# A nanobody against a DUF2314 domain protein: variants across the interface

## The starting design and how it sits

The target was a DUF2314 domain-containing protein from Reichenbachiellaceae, and the binder was a nanobody of 118 residues. Both chains are numbered sequentially, not by an antibody scheme. Every structure and every outcome below was computed by a prediction model; none has been tested at the bench, so whether any design really binds is unknown.

Target sequence: MPKFLRLYNMYSSDSTWTFYVKYGFENSETTEHMWVNLLQTEPSFLGILDNIPQVVTHVSYLDTIEFSSNAVEDFIVYHGDTLIMGDYLTVAHELLNN

Starting binder sequence: EVQLVESGGGLVQPGGSLRLSCTASGMSDGKYFMGWYRQAPGNQRELAATINNDYRIYYADSVKGRFTISRDKNTVYLQMNSLKPEDTAVYYCHLYILGHGRAHGQYWGQGTQVTVSS

Predicted complex (target, then binder):
Amino acid sequence: MPKFLRLYNMYSSDSTWTFYVKYGFENSETTEHMWVNLLQTEPSFLGILDNIPQVVTHVSYLDTIEFSSNAVEDFIVYHGDTLIMGDYLTVAHELLNN
Amino acid sequence: EVQLVESGGGLVQPGGSLRLSCTASGMSDGKYFMGWYRQAPGNQRELAATINNDYRIYYADSVKGRFTISRDKNTVYLQMNSLKPEDTAVYYCHLYILGHGRAHGQYWGQGTQVTVSS
């Protein structure tokens, strides 16, 4: 988290940097972990849901959502096409097959 | 190439209204999010309102009930009513093209000053 936030605070306005977080969306029975295109961290985390929900029904693909940093579980960061944080298997399996 | 052309802004008294507009051109096919960020002196740029490809809308709590975002294809509007001194900021048109696990397309307008002062 600290490295991710440092990069976001430095580069979030730069169009060559791209930021994703993995967030646990909860319903009464389970948690569905989905990727979010991060839009801001202050005053609250906001992002665009970049996976199609399979279980939860309170959010939809492409919603702009507000969420807590406490439930963020993983990160992907690009500078241009270079992966700065995350790994290519996670991208391939969890984002590109969305 | 993508271009954003903004208009609106200016000086207004508390309780007044302003309307911002922004037209995007040069985009390829894709899912587009258009909106408005604002940045007051000494603060980070924050999202005020956004409207997605399906015309679903998000408002920051600080502007709910006072600001209305609308979109006609590639043009986004922000109607700002009941303006307060704390709304004083540079307002930036924002275009976001969804990355789908890859680098996204992100574009900013040059910004327009909104000043709410007596």

In the starting model, the nanobody lay across target strands that include N37, L39, L46, I48, L62 and T64. From CDR1, binder F33 rested against target I48 and L62. From CDR2, binder Y58 covered target L46 and T64, while binder R56 formed a salt bridge with target D63. In CDR3, binder Y96 sat against target N37, L39 and I48 and H-bonded to N37, and the backbone of binder G101 H-bonded to target Y20, D50 and Y78. Framework residues Y37, E46 and L47 of the binder also made contact. One feature looked unfavorable: binder D61 sat near target E66, like charge facing like.

Each variant was compared with the running best, which at the outset was the starting design.

## CDR2 and the CDR3 tip

Y58H changed a CDR2 residue of the binder. The variant underperformed in silico, and the starting design remained the running best. Y58 had covered target L46 and T64; H58 kept only T64. The smaller ring probably left L46 less well covered.

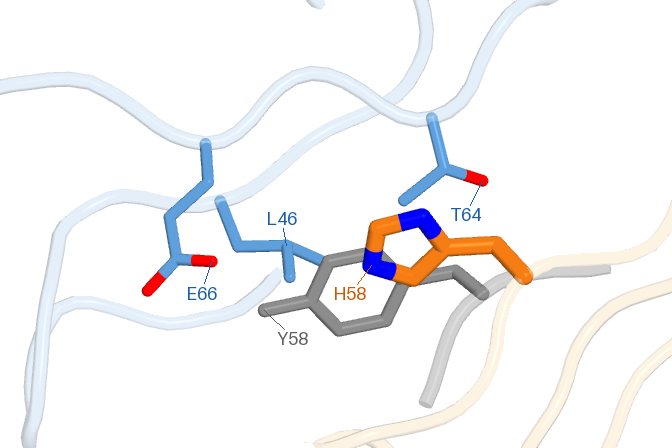
Close-up of Y58H, with the old side chain in gray, the new one in orange and target residues L46, T64 and E66 in blue. These views use one predicted model apiece and draw its polar contacts as dashes; the description keeps to bonds found in a majority of the models.

The next variant combined F33Y in CDR1, R56S and Y58M in CDR2, and R102Y in CDR3. Predicted binding was greatly reduced, and the starting design was kept. The model no longer placed the binder with confidence, so the new contacts cannot be read. R56S did remove the positive charge that had faced target D63, a likely cost, but the four mutations cannot be separated.

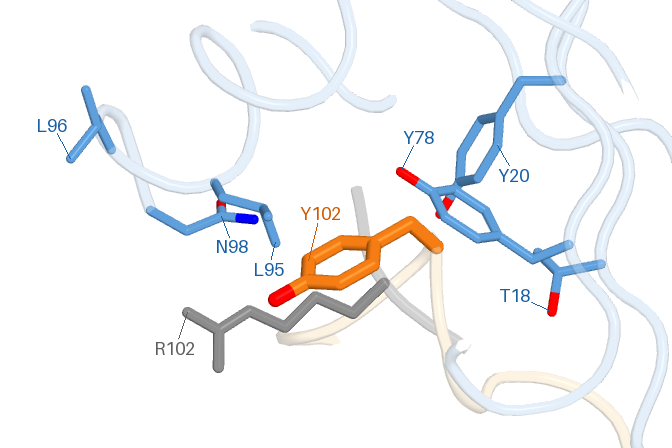
Close-up of R102Y, one of the four mutations, with target residues T18, Y20, Y78, L95, L96 and N98.

G101K placed a long, charged side chain at the CDR3 tip. It scored below the running best and was not carried forward. The backbone H-bonds from G101 to target Y20, D50 and Y78 were gone, and K101 lay against target N98 instead. Glycine has no side chain to accommodate, so the added bulk may have disturbed this close backbone contact.

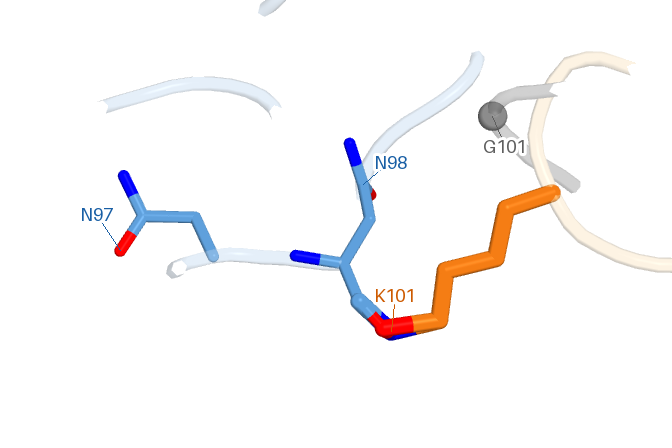
Close-up of G101K, the old binder laid onto the new pose, with target residues N97 and N98.

Y58E returned to CDR2 with an acidic side chain. It was predicted to be highly damaging, and the starting design stayed in place. Confidence in the binding pose was lost, leaving no trustworthy contacts to replace those of Y58 with target L46 and T64. A likely reason is charge: target D63 and E66 are also acidic.

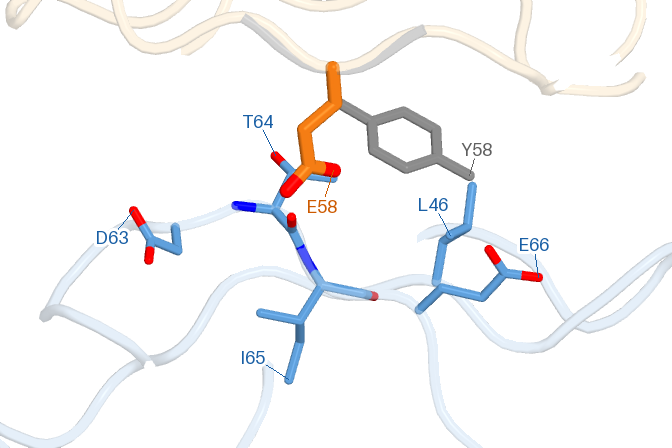
Close-up of Y58E, the variant laid onto the earlier design's pose, with target residues L46, D63, T64, I65 and E66.

## The CDR3 base and tip

Q106N shortened a polar side chain near the end of CDR3. The variant outperformed the starting design in silico and became the running best. Q106 had H-bonded to the backbone of target S12 and rested on S15; N106 only grazed target S15, N37 and L39. Elsewhere, binder Q44 and R45 gained H-bonds to target N9 and S13, while binder N52 lost its H-bond to the backbone of L62. This exchange of contacts does not clearly explain the gain.

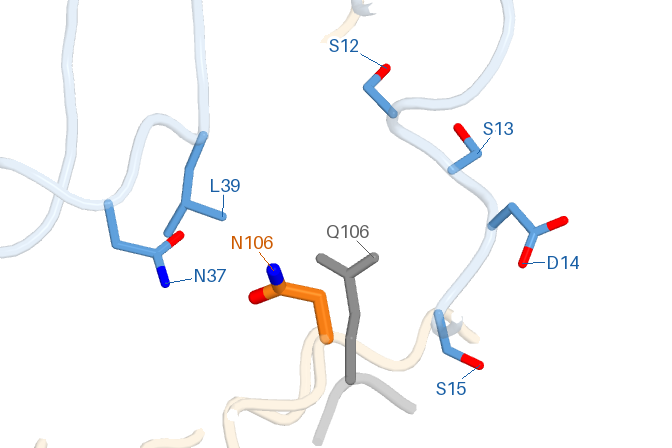
Close-up of Q106N, with target residues S12, S13, D14, S15, N37 and L39.

Y96F removed one hydroxyl group from the middle of CDR3. The modelled interface improved, and F96 was carried forward. Y96 had H-bonded to target N37 and packed against N37 and I48. F96 kept I48, while binder N106 took up an H-bond to N37. The plain aromatic ring probably suits apolar I48, with the polar role passing to N106.

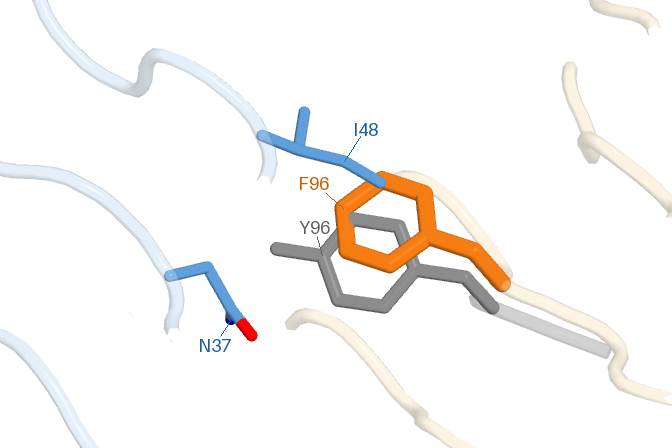
Close-up of Y96F, with target residues N37 and I48.

R102P exchanged a long, charged CDR3 side chain for a compact, uncharged one. It scored below the running best, which was retained. In that design, R102 formed a salt bridge with target D81, H-bonded to the backbone of G80 and lay along Y78 and L96. P102 only brushed D81, and the whole pose shifted. Loss of the positive charge beside D81 is a reasonable explanation.

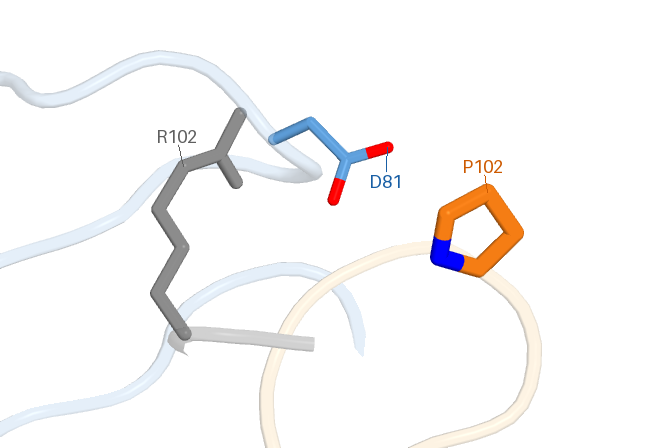
Close-up of R102P, the old binder laid onto the new pose, with target residue D81.

G101L put an apolar side chain at the CDR3 tip. Predicted binding was reduced, so G101 stayed. L101 made backbone H-bonds to target Y20 and Y78 and packed against Y20, W35 and E94, but the pose moved, and binder Y58 lost an H-bond to target E66. As with G101K, the added size may be the problem, since new local contacts did not compensate.

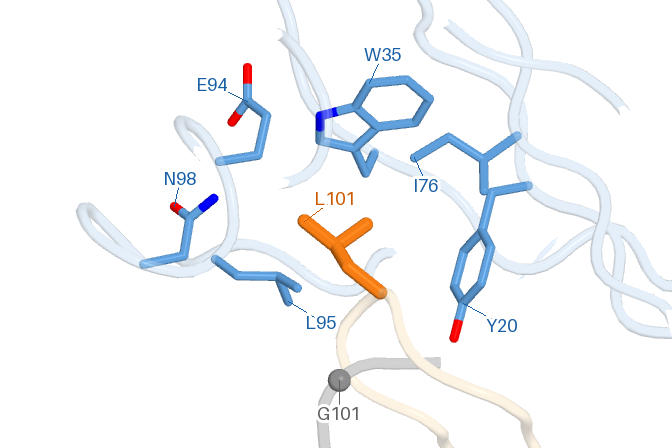
Close-up of G101L, the old binder laid onto the new pose, with target residues Y20, W35, I76, E94, L95 and N98.

## CDR2 and CDR1 over the central strands

Y58I substituted a branched aliphatic side chain in CDR2. It scored far below the running best and was set aside. Y58 had packed against target L46 and T64 and H-bonded to E66; with I58, the model gave no dependable pose. Isoleucine has neither the aromatic ring nor the polar group, and both may matter here.

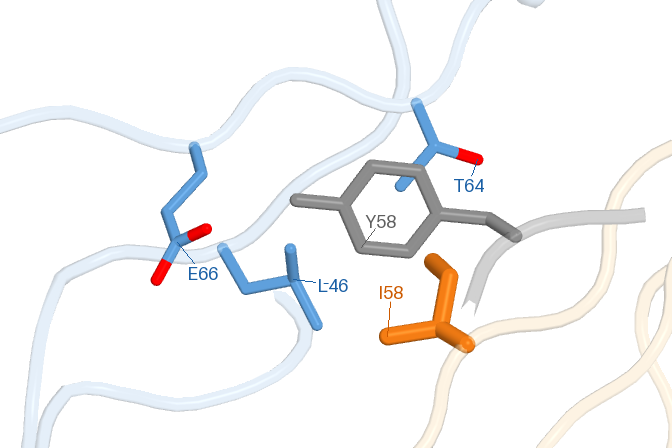
Close-up of Y58I, with target residues L46, T64 and E66.

R56I replaced the CDR2 arginine with an apolar residue. The variant underperformed in silico, and the running best did not change. The salt bridge between R56 and target D63 vanished, and I56 found no lasting partner on the target. An uncharged side chain cannot answer the negative charge of D63, which probably accounts for the loss.

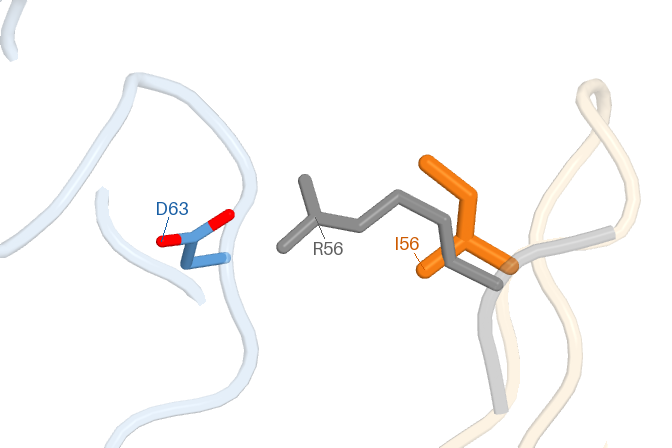
Close-up of R56I, with target residue D63.

F33T exchanged a large CDR1 ring for a small, polar side chain. It outperformed the running best in silico and replaced it. F33 had packed against target I48 and L62; T33 still touched I48 and H-bonded to the backbone of L62. The pose shifted, and binder Q44 gained H-bonds to T41 and the backbone of E42. Threonine's mix of methyl and hydroxyl groups plausibly suits this spot.

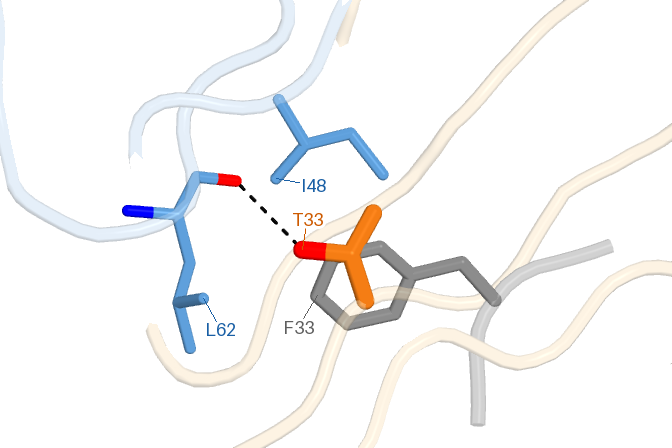
Close-up of F33T, with target residues I48 and L62.

## Charged and polar positions in CDR3 and CDR2

L98R introduced a positive charge in CDR3. Predicted binding was essentially unchanged, and L98 was retained. L98 had no lasting target contact, whereas R98 formed a salt bridge with target D50, rested on L96 and H-bonded to the backbone of L95. Binder W108 lost its contact with L39, which may have offset part of the benefit.

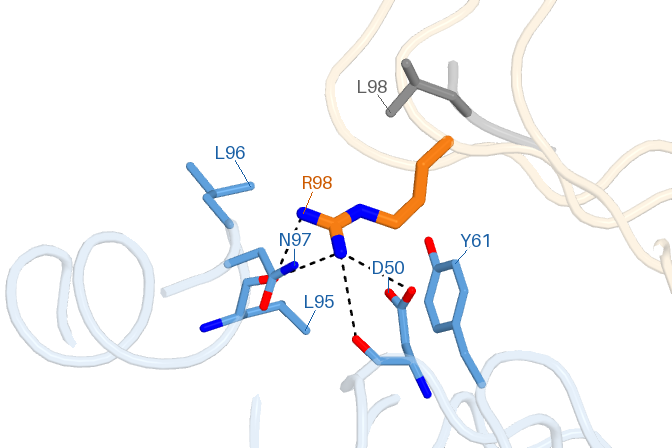
Close-up of L98R, with target residues D50, Y61, L95, L96 and N97.

T50S made a minimal trim in CDR2. It was predicted to be tolerated, scoring level with the running best, which was kept. T50 and S50 both H-bonded to target T64. The shared hydroxyl group probably explains why so little changed, although a few contacts elsewhere were lost.

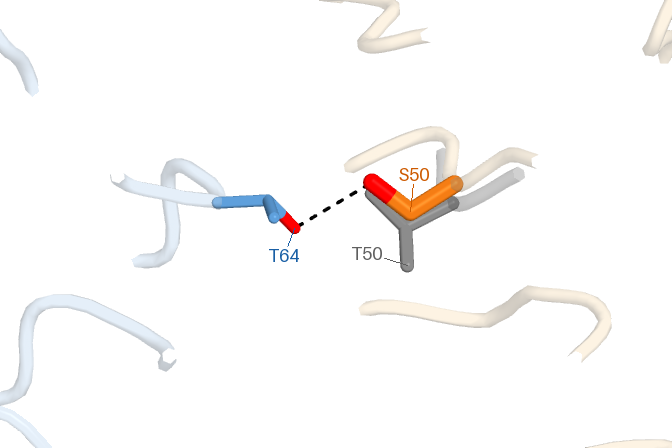
Close-up of T50S, with target residue T64.

H104R added a longer, positively charged side chain to CDR3. The score was again about level, and H104 stayed. H104 had only skimmed target T18, while R104 formed a salt bridge with D81. The contacts do not show why this apparent gain failed to raise the score.

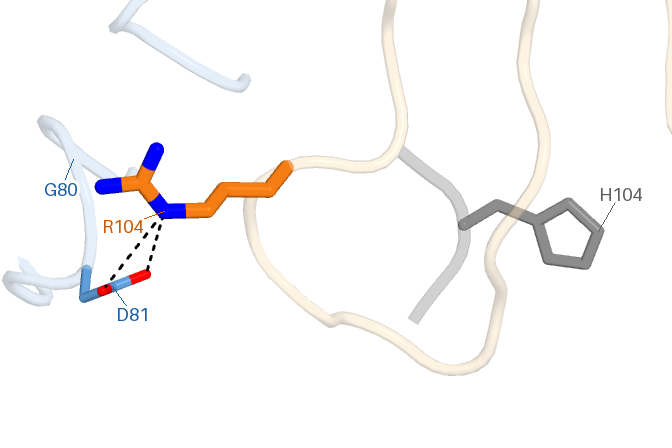
Close-up of H104R, the old binder laid onto the new pose, with target residues G80 and D81.

Y58W enlarged the aromatic side chain in CDR2. The modelled interface deteriorated, and Y58 was retained. W58 still packed against target L46 and T64, but the H-bond to E66 was lost, along with binder Q44's H-bonds to T41. Aromatic coverage alone therefore seems insufficient; loss of the polar contact is a likely contributor.

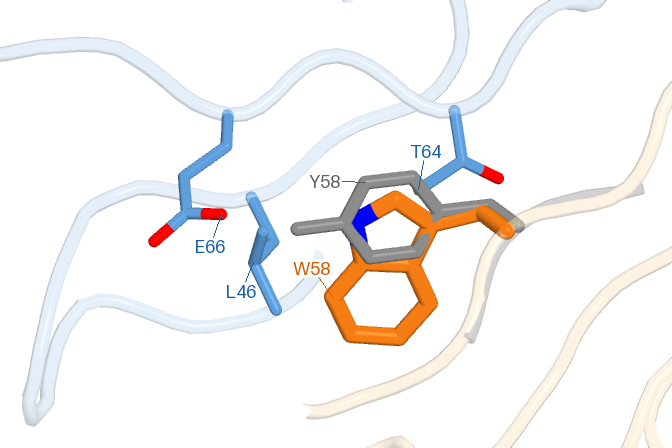
Close-up of Y58W, with target residues L46, T64 and E66.

## The CDR3 center and its neighbors

F96P removed the aromatic ring at the center of CDR3. It scored below the running best and was rejected. F96 had packed against target N37, I48, D50 and L62; P96 reached only I48. The pose shifted, and binder Q44 lost its H-bonds to T41 and E42. Proline is probably too small to fill the space that the ring had covered.

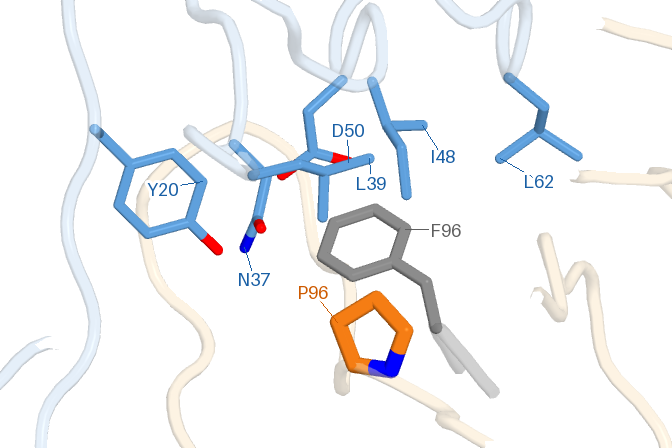
Close-up of F96P, with target residues Y20, N37, L39, I48, D50 and L62.

A further variant combined N52V and Y58H in CDR2 with L98R and R102P in CDR3. Together they were predicted to be advantageous, and all four were carried forward. V52 kept its packing against target L62 but lost N52's H-bond to D63, and H58 kept only T64. R98 formed a salt bridge with D50. P102 made a backbone H-bond to Y20 and packed against Y20, Y78 and L95, where R102 had held no lasting contact. That may be why proline cost less here than before, but no single mutation can be credited.

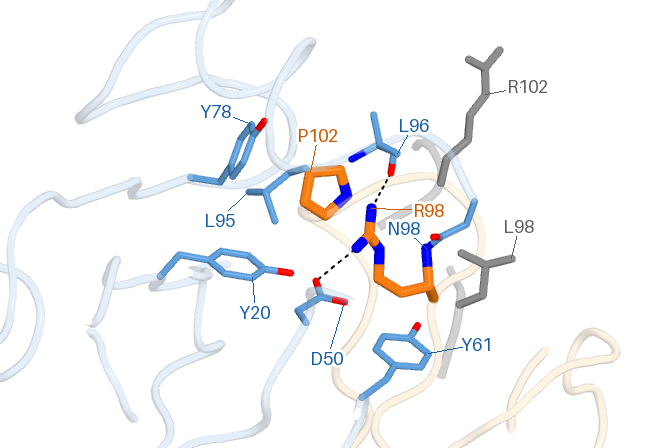
Close-up of R102P and L98R, the old binder laid onto the new pose, with target residues Y20, D50, Y61, Y78, L95, L96 and N98.

H58W put a large aromatic residue at the CDR2 position now held by histidine. The variant underperformed in silico, and H58 was kept. W58 regained target L46 while holding T64, yet binder Y37 lost L46 and binder P102 exchanged L95 for V91. These contacts do not fully explain the drop.

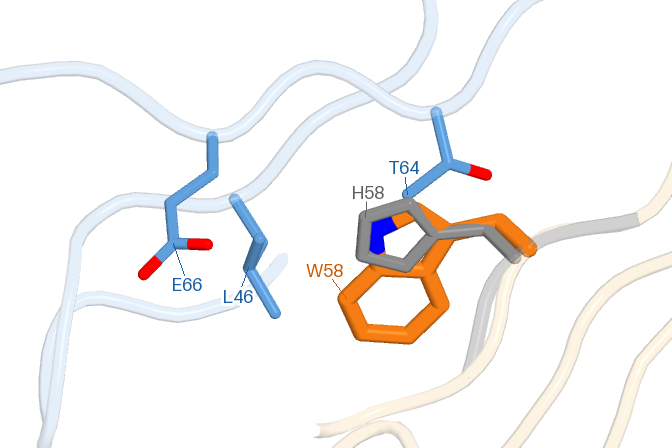
Close-up of H58W, with target residues L46, T64 and E66.

H94F made a CDR3 side chain wholly apolar. It scored below the running best, so H94 remained. Both residues packed against target L39, and the main recorded loss was binder Y37's contact with L46. The contacts offer no firm reason, though the loss of histidine's polarity may play a part.

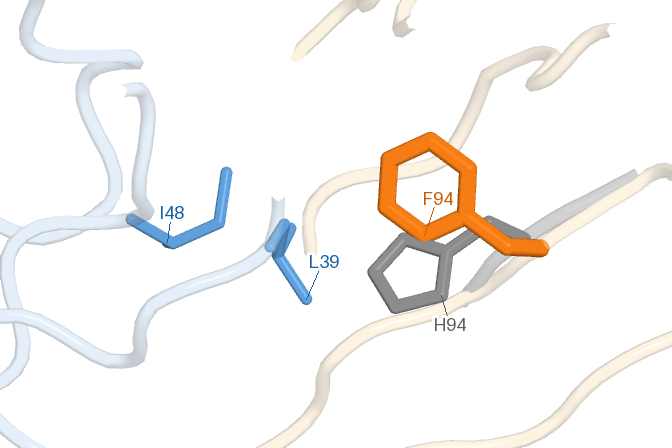
Close-up of H94F, with target residues L39 and I48.

The overall best was therefore the design carrying F33T, N52V, Y58H, Y96F, L98R, R102P and Q106N. It scored far above the starting design, with a confidently predicted interface.

Final binder sequence: EVQLVESGGGLVQPGGSLRLSCTASGMSDGKYTMGWYRQAPGNQRELAATIVNDYRIHYADSVKGRFTISRDKNTVYLQMNSLKPEDTAVYYCHLFIRGHGPAHGNYWGQGTQVTVSS

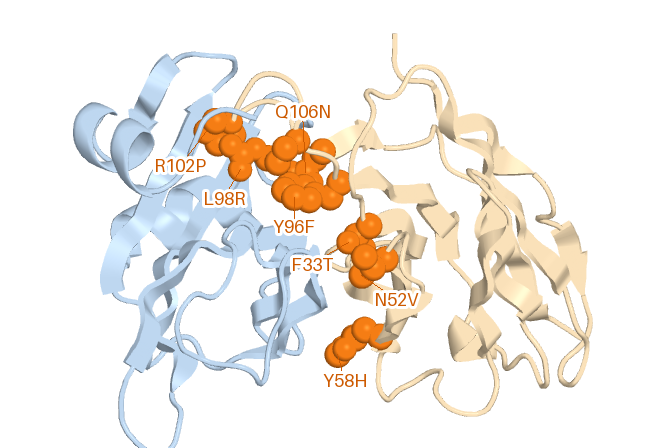
The whole final complex, with the target in pale blue, the binder in pale orange and the side chains that differ from the start as orange spheres.

## What this target wants from a binder

The predictions favor an aromatic, apolar residue at binder position 96, against target I48 and its neighbors; phenylalanine scored above both tyrosine and proline. At position 33, they favor a small side chain with a hydroxyl group, able to touch I48 and H-bond to the backbone of L62. Position 56 should keep its arginine opposite D63, and position 50 a small hydroxyl side chain facing T64.

Position 101 should stay glycine, since both larger residues tested there scored lower. Position 106 favors asparagine over glutamine, and position 94 histidine over phenylalanine, though the reasons are less clear.

Position 58 depends on its surroundings. Tyrosine outscored histidine in the starting design, yet histidine belonged to the best combination. Tryptophan lost to each of them, and acidic or aliphatic replacements fared far worse. Position 102 is similar: proline hurt when arginine held D81, but appeared in the winning group once that contact was gone. Arginine at 98 can pair with D50, though alone it brought no gain, and valine at 52 was never tested by itself.

What the predictions advise against is acidic side chains near D63 and E66, bulk at position 101, and the loss of arginine at position 56. They also caution that an added salt bridge does not guarantee a better score.